# Refining a nanobody against an HTH MarR-type domain-containing protein

The starting design is a nanobody (VHH): EVQLVESGGGLVQAGESLRLSCAASGSTSNILAMGWYRQPPGKQREGVAAITIKGTIRYAESVKGRFAISKANAKNTVYLQMNSLRPEDTAVYYCKVLDIPAFYWGQGTQVTVSS

Its target is an HTH MarR-type domain-containing protein, or one domain of it: MLGGVRLITPAAQILLALARADSPLSYGEIVEITGLPPATVDLNVKKLLAEGLVERRGRRYVLTAAGRARVESLIAEVVGG

Structure prediction before any mutation:
Amino acid sequence: MLGGVRLITPAAQILLALARADSPLSYGEIVEITGLPPATVDLNVKKLLAEGLVERRGRRYVLTAAGRARVESLIAEVVGG
Amino acid sequence: EVQLVESGGGLVQAGESLRLSCAASGSTSNILAMGWYRQPPGKQREGVAAITIKGTIRYAESVKGRFAISKANAKNTVYLQMNSLRPEDTAVYYCKVLDIPAFYWGQGTQVTVSS
């Protein structure tokens, strides 16, 4: 039984967790949902903030419009387009 | 880890229909999207159809109006109803799943459409 697997990046995992959520996520919730090491989450949240893909809402995080567009690109890979 | 099992392929004549199934098992709690790719003989793998956990559906232009993707209520199985089949639809069809932290795809099921 031989299929394929491709791991997605930690930054993409965080974006997808935020997209799946119905509300803004705290740092702790991002760690819990993604299962990523806290240091990895910290580094990648900072990167996503700097890239304008995520923004702070109080002590929580949400996707920006650019972040939502990036998530749509990841989902589109399922179709191959 | 997710395991994908495709079924429903076969040999049919042009104009006939087939329904493909893809069952996902294992650690499936983070599935965000499921879909179908195909690889025609001597060509690269191409996307066919996808459905997201939120119900958004996308199709390749070449199959729009002929193929329909759906998923079971349990959310672990995706179907591809293929109507009005043409010889150019001949390919190995693969299920692909986006389930954090990875994309997964299966071994594939052969669909052959004779004229």
């Amino acid at each position: 039984m031989l299929g394929g697997v491709r791991l997605i990046t930690p930054a993409a995992q965080i974006l997808l967790a935020l997209a799946r959520a119905d509300s803004p996520l705290s740092y702790g919730e991002i760690v819990e949902i993604t299962g990523l090491p806290p240091a990895t989450v910290d580094l990648n949240v900072k990167k996503l903030l700097a890239e304008g893909l995520v923004e702070r809402r109080g002590r929580r995080y949400v996707l920006t419009a650019a972040g939502r567009a990036r998530v749509e690109s990841l989902i589109a890979e399922v179709v191959g387009g | 880890e997710v395991q994908l099992v495709e079924s429903g392929g076969g040999l049919v004549q042009a104009g006939e229909s087939l329904r493909l199934s893809c069952a996902a098992s294992g650690s499936t709690s983070n599935i965000l999207a499921m879909g179908w790719y195909r690889q025609p003989p001597g060509k690269q793998r191409e996307g066919v159809a996808a459905i997201t956990i939120k119900g958004t559906i996308r199709y390749a232009e070449s199959v729009k109006g002929r193929f329909a993707i759906s998923k079971a209520n349990a959310k672990n199985t995706v179907y591809l109803q293929m109507n009005s089949l043409r010889p150019e639809d001949t390919a190995v069809y693969y299920c692909k799943v986006l389930d954090i932290p990875a994309f997964y795809w299966g071994q594939g099921t052969q669909v052959t459409v004779s004229s």

Numbering runs sequentially along each chain, without an antibody scheme. Every structure here, and every judgment of stronger, weaker or unchanged binding, is computed rather than measured.

The binder's CDR3 loop and the framework after it lie along a strand near the target's N-terminus. Binder Pro101, Phe103 and Trp105 make backbone hydrogen bonds with target Ile8, Arg6 and Gly4, respectively. In CDR1, Ser29 and Asn30 hydrogen-bond to Arg20 on a target helix. Binder Ala33, Tyr37, Ala50 and Leu98 cover the target's C-terminal helix, where Ile75, Val78 and Val79 form a hydrophobic patch.

## Round 1: R58K+F103I

R58K+F103I scores about level with the starting design, which remains the best design so far. In CDR2, Arg58 only grazes target Ala76 and Val79, whereas Lys58 forms a salt bridge with Glu72. Binder Ile103 keeps the backbone bond to target Arg6 and the packing against Ile8 and Val78, but loses the ring's contacts with Arg6 and Glu77. This round cannot distinguish two neutral replacements from two that cancel.

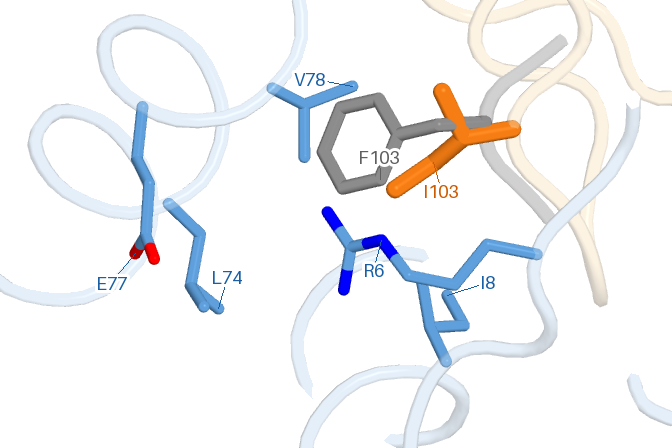
F103I, with the old side chain in gray, the new one in orange, and target residues including Arg6, Ile8 and Val78 in blue. Each close-up shows one of several predicted models, with close polar atoms joined by dashes; some don't hold up in repeat predictions, and the text doesn't count them.

## Round 2: R58K+L98Y

With R58K+L98Y, the modelled interaction gets much weaker, and the pair is dropped. Binder Leu98 originally rests against target Ile75, while Arg58 makes little contact. The variant cannot be placed reliably, so its contacts are unknown. Since Lys58 is tolerated in round 1, the larger, more polar tyrosine is the likelier cause.

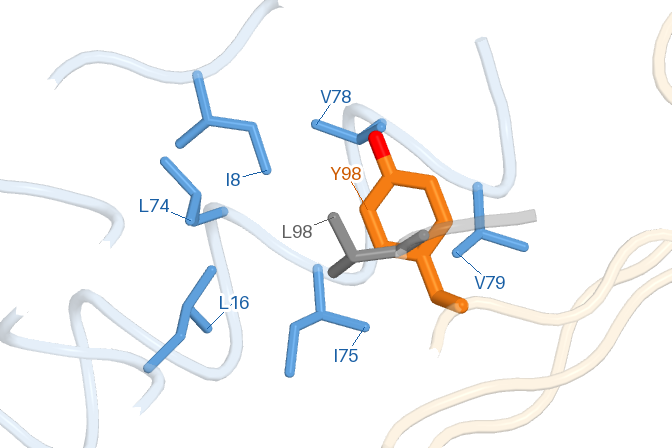
L98Y among target Ile8, Leu16, Ile75 and Val78.

## Round 3: A33L

A33L scores far below the starting design and is set aside. The methyl group of Ala33, in CDR1, sits against target Val78. Leucine is chemically suited to such a neighbour, yet no dependable pose emerges in this sequence context, and the contacts do not explain the drop.

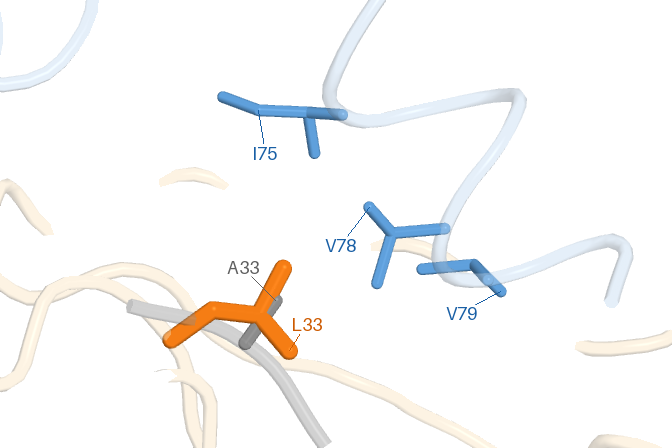
A33L beside target Ile75, Val78 and Val79.

## Round 4: A50F

By the model, A50F is much less likely to bind, so alanine stays. Ala50, in CDR2, meets target Val79, and the variant has no trustworthy placement. Where a methyl group already reaches the target, a phenyl ring may simply not fit.

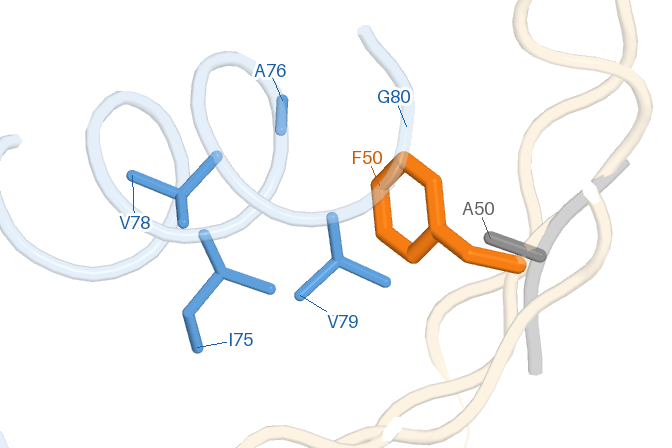
A50F with target Ile75, Val78, Val79 and Gly80.

## Round 5: F103Y

F103Y weakens the modelled interaction and is not kept. Binder Phe103 lies against target Arg6, Ile8, Glu77 and Val78. Tyrosine adds only a hydroxyl, but leaves the pose uncertain. A polar group is plausibly costly to bury near the two aliphatic side chains.

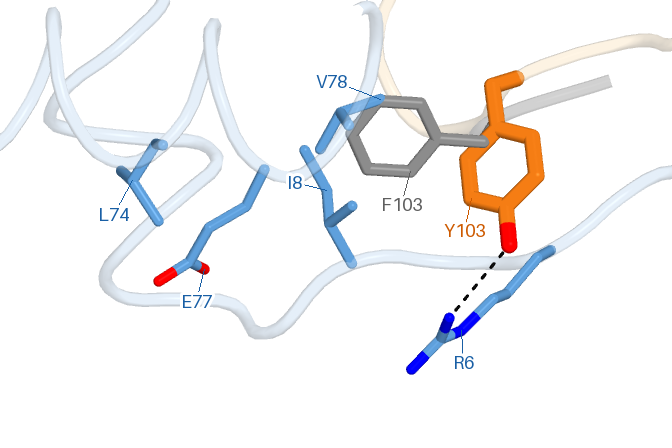
F103Y with target Arg6, Ile8, Glu77 and Val78.

## Round 6: G35D

G35D scores far below the best design so far, and glycine remains. Gly35, in CDR1, just brushes target Val78. The variant's position is unresolved, but aspartate would probably hold a charge beside the hydrophobic patch, giving up water with little compensation.

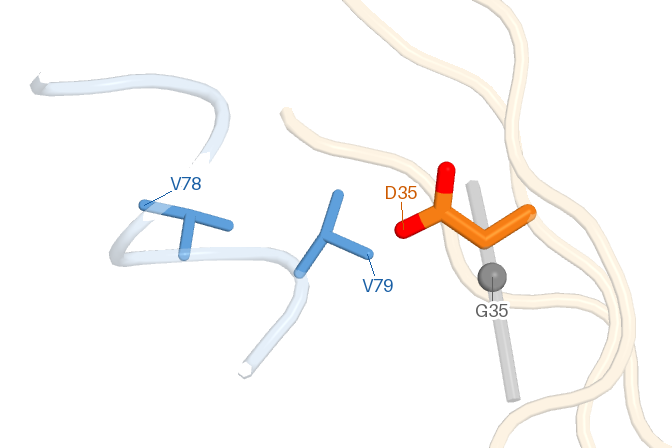
G35D near target Val78 and Val79.

## Round 7: A33P

The modelled interaction becomes much weaker with A33P, which is discarded. Binder Ala33 contacts target Val78, while no reliable contacts can be assigned to proline. Proline restricts the backbone and lacks an amide hydrogen, so it may distort this end of CDR1.

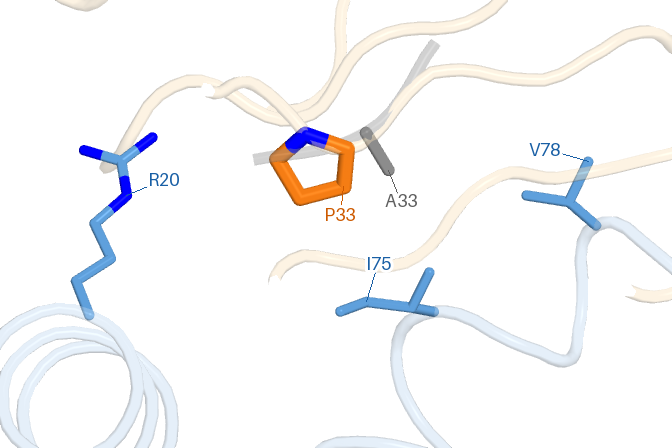
A33P with target Arg20, Ile75 and Val78.

## Round 8: A50P

A50P makes the design far less likely to bind, by the model, and is rejected. No convincing pose replaces the one in which binder Ala50 touches target Val79. Together with round 4, this suggests that the site needs both a small side chain and an undisturbed backbone.

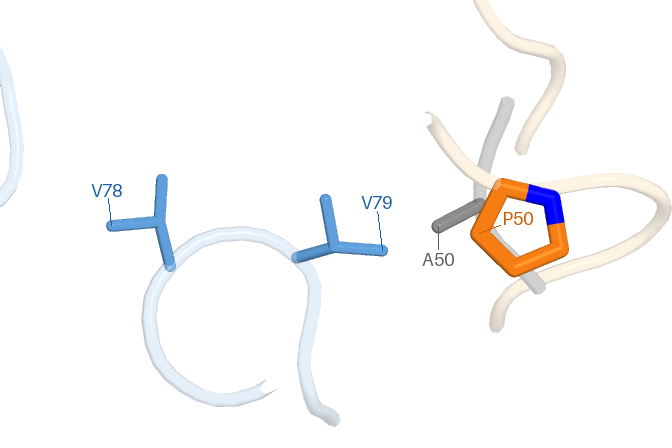
A50P next to target Val78 and Val79.

## Round 9: L98Y+Y104V

L98Y+Y104V scores far below the starting design, so neither replacement is retained. Binder Leu98 normally contacts target Ile75, and Tyr104 lies on Val5 in the target's strand. The new arrangement is uncertain. Tyr98 now appears in two steep losses, which casts suspicion on it, although neither round isolates it.

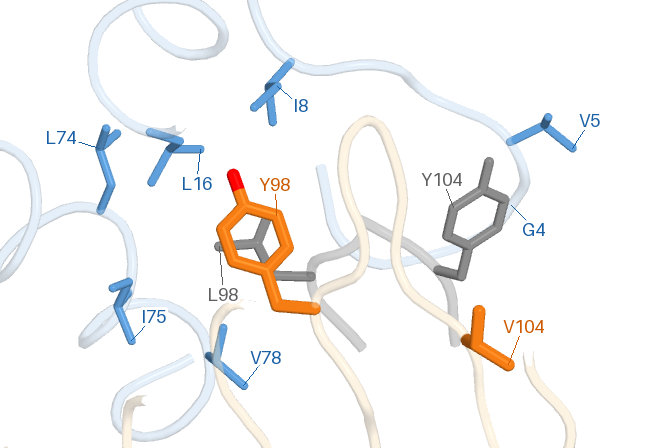
L98Y+Y104V with target Val5, Ile8, Ile75 and Val78.

## Round 10: A33L+L98S

A33L+L98S greatly weakens the modelled interaction and is dropped. Both original residues face the hydrophobic patch, Ala33 at target Val78 and Leu98 at Ile75, and the variant finds no clear placement. Because A33L alone is damaging in this background, serine's share cannot be read from the pair.

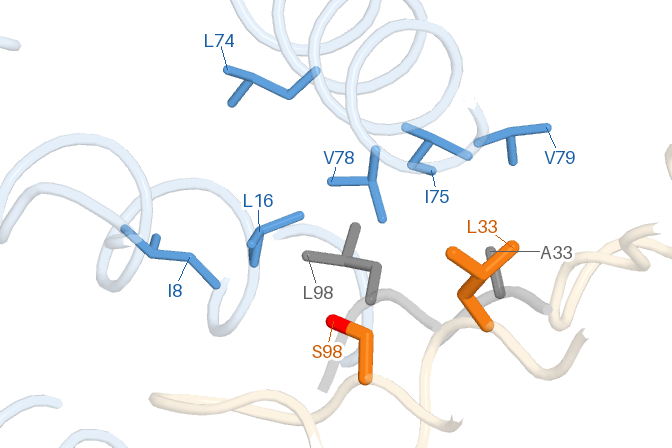
A33L+L98S with target Leu16, Ile75, Val78 and Val79.

## Round 11: L32D

With L32D, the model finds the binder much less likely to bind, and leucine stays. Binder Leu32 nestles against target Leu16 and Arg20. Aspartate could in principle pair with that arginine, but no credible pose supports this. Nonpolar packing seems to matter more here than an opposite charge.

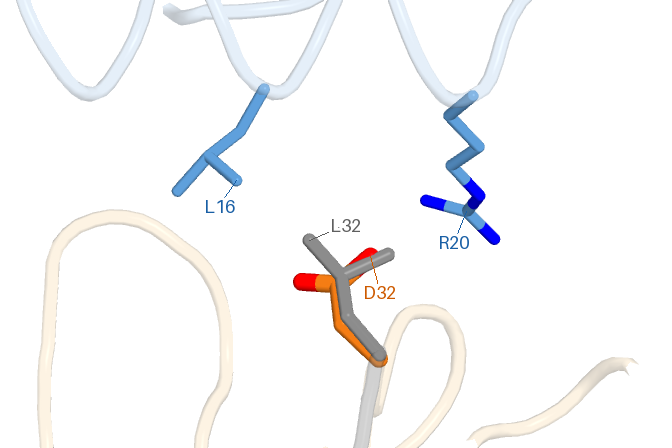
L32D, overlaid on the earlier design's pose, with target Leu16 and Arg20.

## Round 12: T52F

T52F scores far below the best design so far and is not adopted. Thr52, in CDR2, scarcely reaches target Ile75, and the variant cannot be positioned with confidence. A light contact need not mean a large cavity, and the rigid ring may exceed the available space.

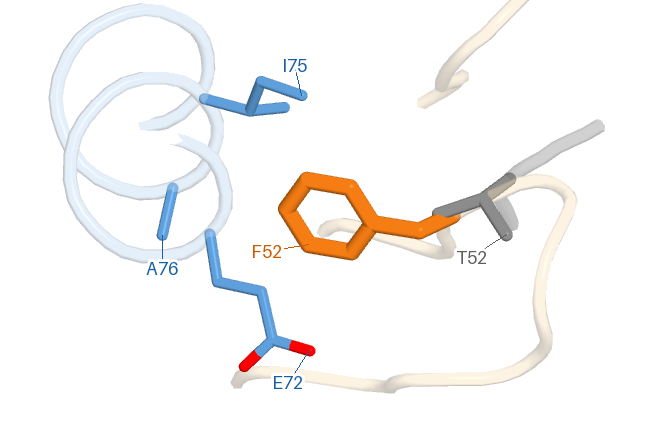
T52F beside target Glu72, Ile75 and Ala76.

## Round 13: K54M

The modelled interaction gets weaker with K54M, so lysine is retained. Lys54, in CDR2, donates a hydrogen bond to the backbone of target Ala19. Methionine has a similar length but no donor or charge, which could explain the loss, though its pose is too uncertain to tell.

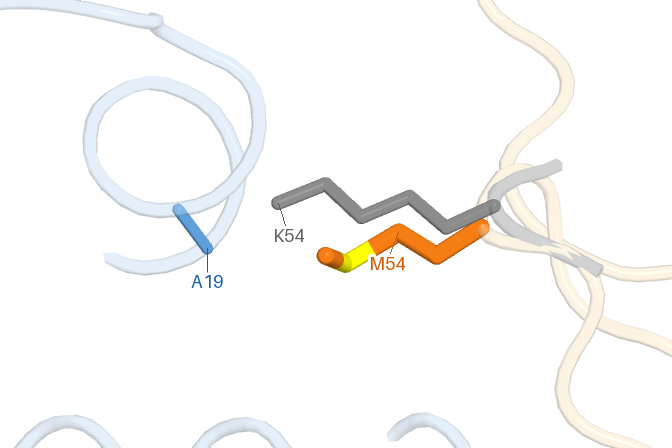
K54M, superimposed on the earlier design's pose, near target Ala19.

## Round 14: L98S

L98S alone scores far below the starting design and is discarded. No reliable complex is predicted. Small, polar serine probably cannot replace leucine's packing against target Ile75. In round 10, then, either replacement would have been enough for a large loss.

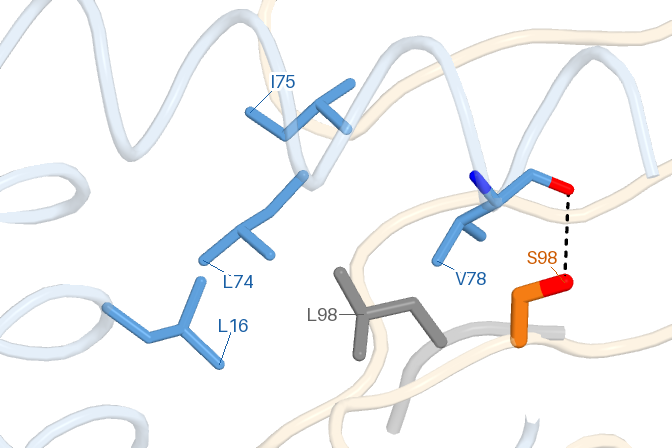
L98S with target Leu16, Leu74, Ile75 and Val78.

## Round 15: F103I

On its own, F103I strengthens the modelled interaction and gives the new best design so far. Ile103 preserves the backbone bond to target Arg6 and the packing against Ile8 and Val78, while shedding the ring's contacts with Arg6 and Glu77. Binder Lys96 gains a hydrogen bond to the target's Val78 backbone, and Ile100 reaches target Ala17. Binder Ala33 and Tyr37 lose their packing against Val78, and Tyr37 its bond to Glu77.

A compact aliphatic side chain may let the surfaces settle together better. Comparison with round 1 suggests that R58K offsets this benefit despite its salt bridge.

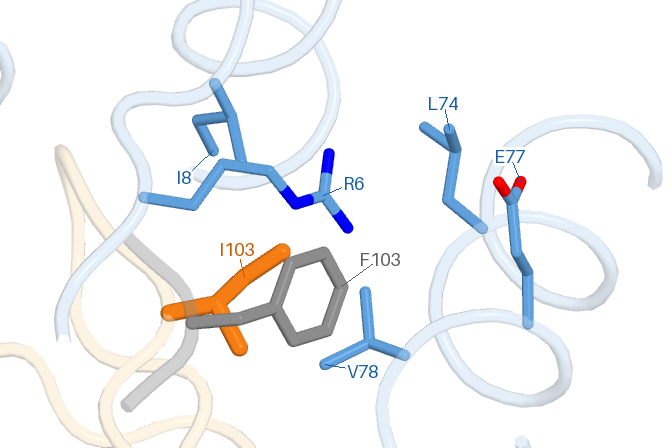
F103I among target Arg6, Ile8, Glu77 and Val78.

## Round 16: T52I

Adding T52I to the F103I design leaves the modelled interaction about the same, so threonine stays. Ile52 turns a glancing contact with target Ile75 into proper packing, and binder Tyr37 gains hydrogen bonds to the target backbone at Val78 and Val79. The site appears to accept a modest, branched side chain, but the extra contacts bring no clear benefit.

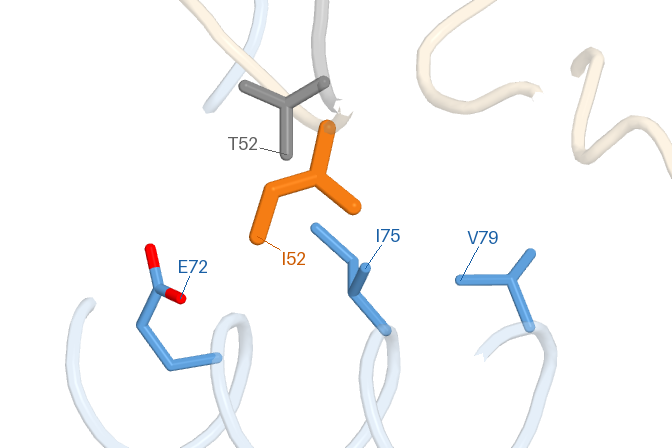
T52I with target Glu72, Ile75 and Val79.

## Round 17: P101Q

P101Q scores far above the F103I design and is carried forward. Like proline, Gln101 bonds through its backbone to target Ile8 and rests against Gln13. Its side chain also hydrogen-bonds to the backbone of target Ile33, which proline cannot do. Elsewhere, binder Ile31 and Ile100 gain contacts with target Arg20, and Leu98 with Ile75. The new polar anchor, perhaps helped by a freer backbone, seems to seat CDR3 better.

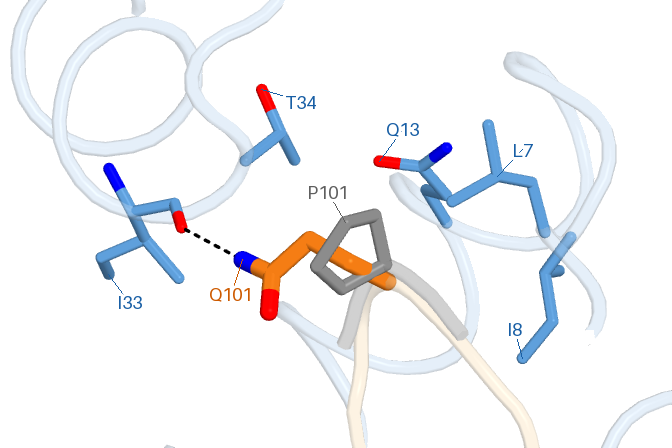
P101Q with target Ile8, Gln13, Ile33 and Thr34.

## Round 18: K54R+L98W

By the model, adding K54R+L98W makes the best design so far much less likely to bind, and the pair is rejected. The binder adopts a different pose. Lys54's salt bridge with target Asp22 gives way to one between Arg54 and target Glu72, with the like charge of target Arg68 nearby in both cases. Binder Trp98 lies on Val78 and Val79, whereas leucine covers Ile75 and Val78. The bulky indole may force the shift, but the two effects cannot be separated.

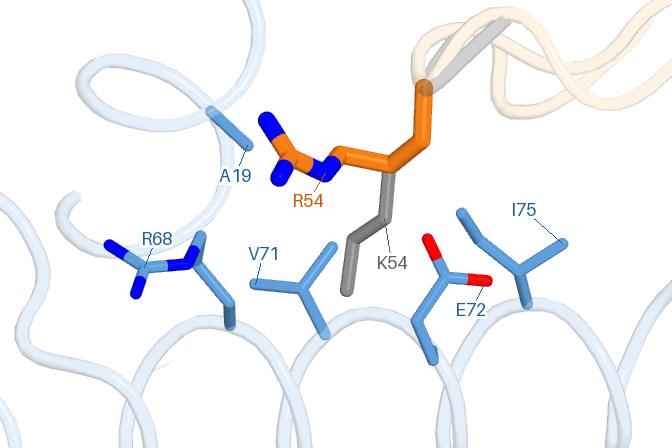
K54R, with the old binder overlaid on the new pose, near target Ala19, Arg68, Glu72 and Ile75.

## Round 19: A33L+I100V

A33L+I100V scores above the F103I+P101Q design, and both replacements are kept. Val100 retains isoleucine's contacts with target Gln13 and Ala17, but trades Leu16 and Arg20 for Ile33 and Thr34. Binder Leu33, like the alanine it replaces, only skims the hydrophobic patch. Binder Gly47 gains a backbone bond with target Gly80, while Leu98 loses its packing against Ile75.

Neither replacement can take sole credit. Leu33 is harmful in round 3, so its acceptance here probably depends on the changes in CDR3.

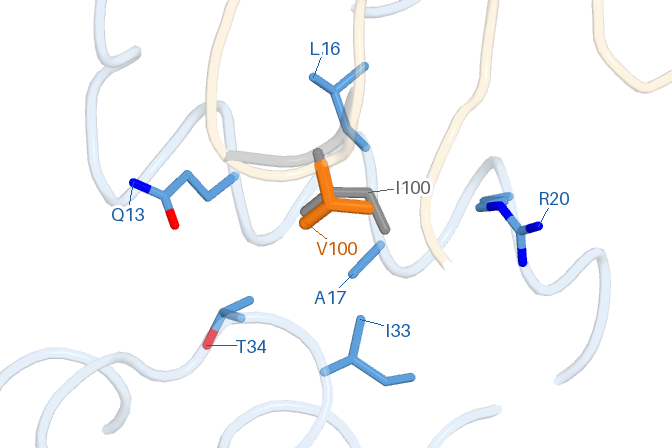
I100V with target Gln13, Ala17, Ile33 and Thr34.

## The resulting design: A33L+I100V+P101Q+F103I

The best design overall scores far above the start and has a confidently predicted interface: EVQLVESGGGLVQAGESLRLSCAASGSTSNILLMGWYRQPPGKQREGVAAITIKGTIRYAESVKGRFAISKANAKNTVYLQMNSLRPEDTAVYYCKVLDVQAIYWGQGTQVTVSS

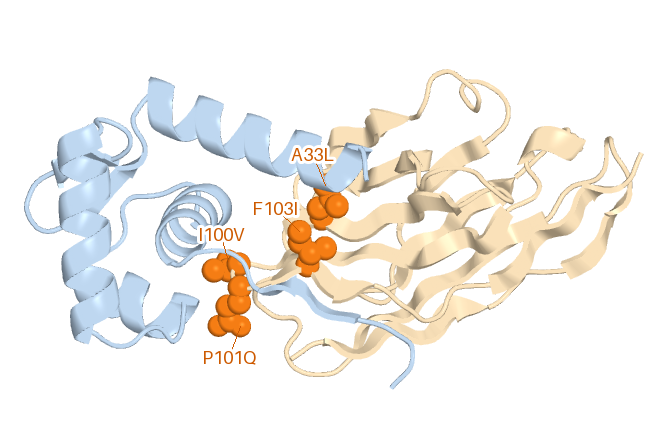
The whole final complex, with the target in pale blue, the binder in pale orange and the side chains changed from the start as orange spheres.

## What this target wants from a binder

The predictions favor backbone pairing between binder positions 101, 103 and 105 and the target's N-terminal strand. Along it, they prefer glutamine at 101, able to reach the target backbone around Ile33 and Thr34, and isoleucine over phenylalanine or tyrosine at 103.

Against the target's helices, they favor aliphatic packing: binder Leu32 and Leu98 on Leu16, Leu98 also on Val78, Val100 on Ala17, and a small Ala50 on Val79. Polar contacts surround these, with CDR1 backbone bonds to target Arg20 and salt bridges from binder Lys54 to Asp22 and from Arg58 to Glu72.

The predictions disfavor aspartate at binder positions 32 and 35, proline at 33 and 50, phenylalanine at 50 and 52, methionine at 54, and serine or, probably, large aromatics at 98. They support leucine at 33 only alongside the revised CDR3.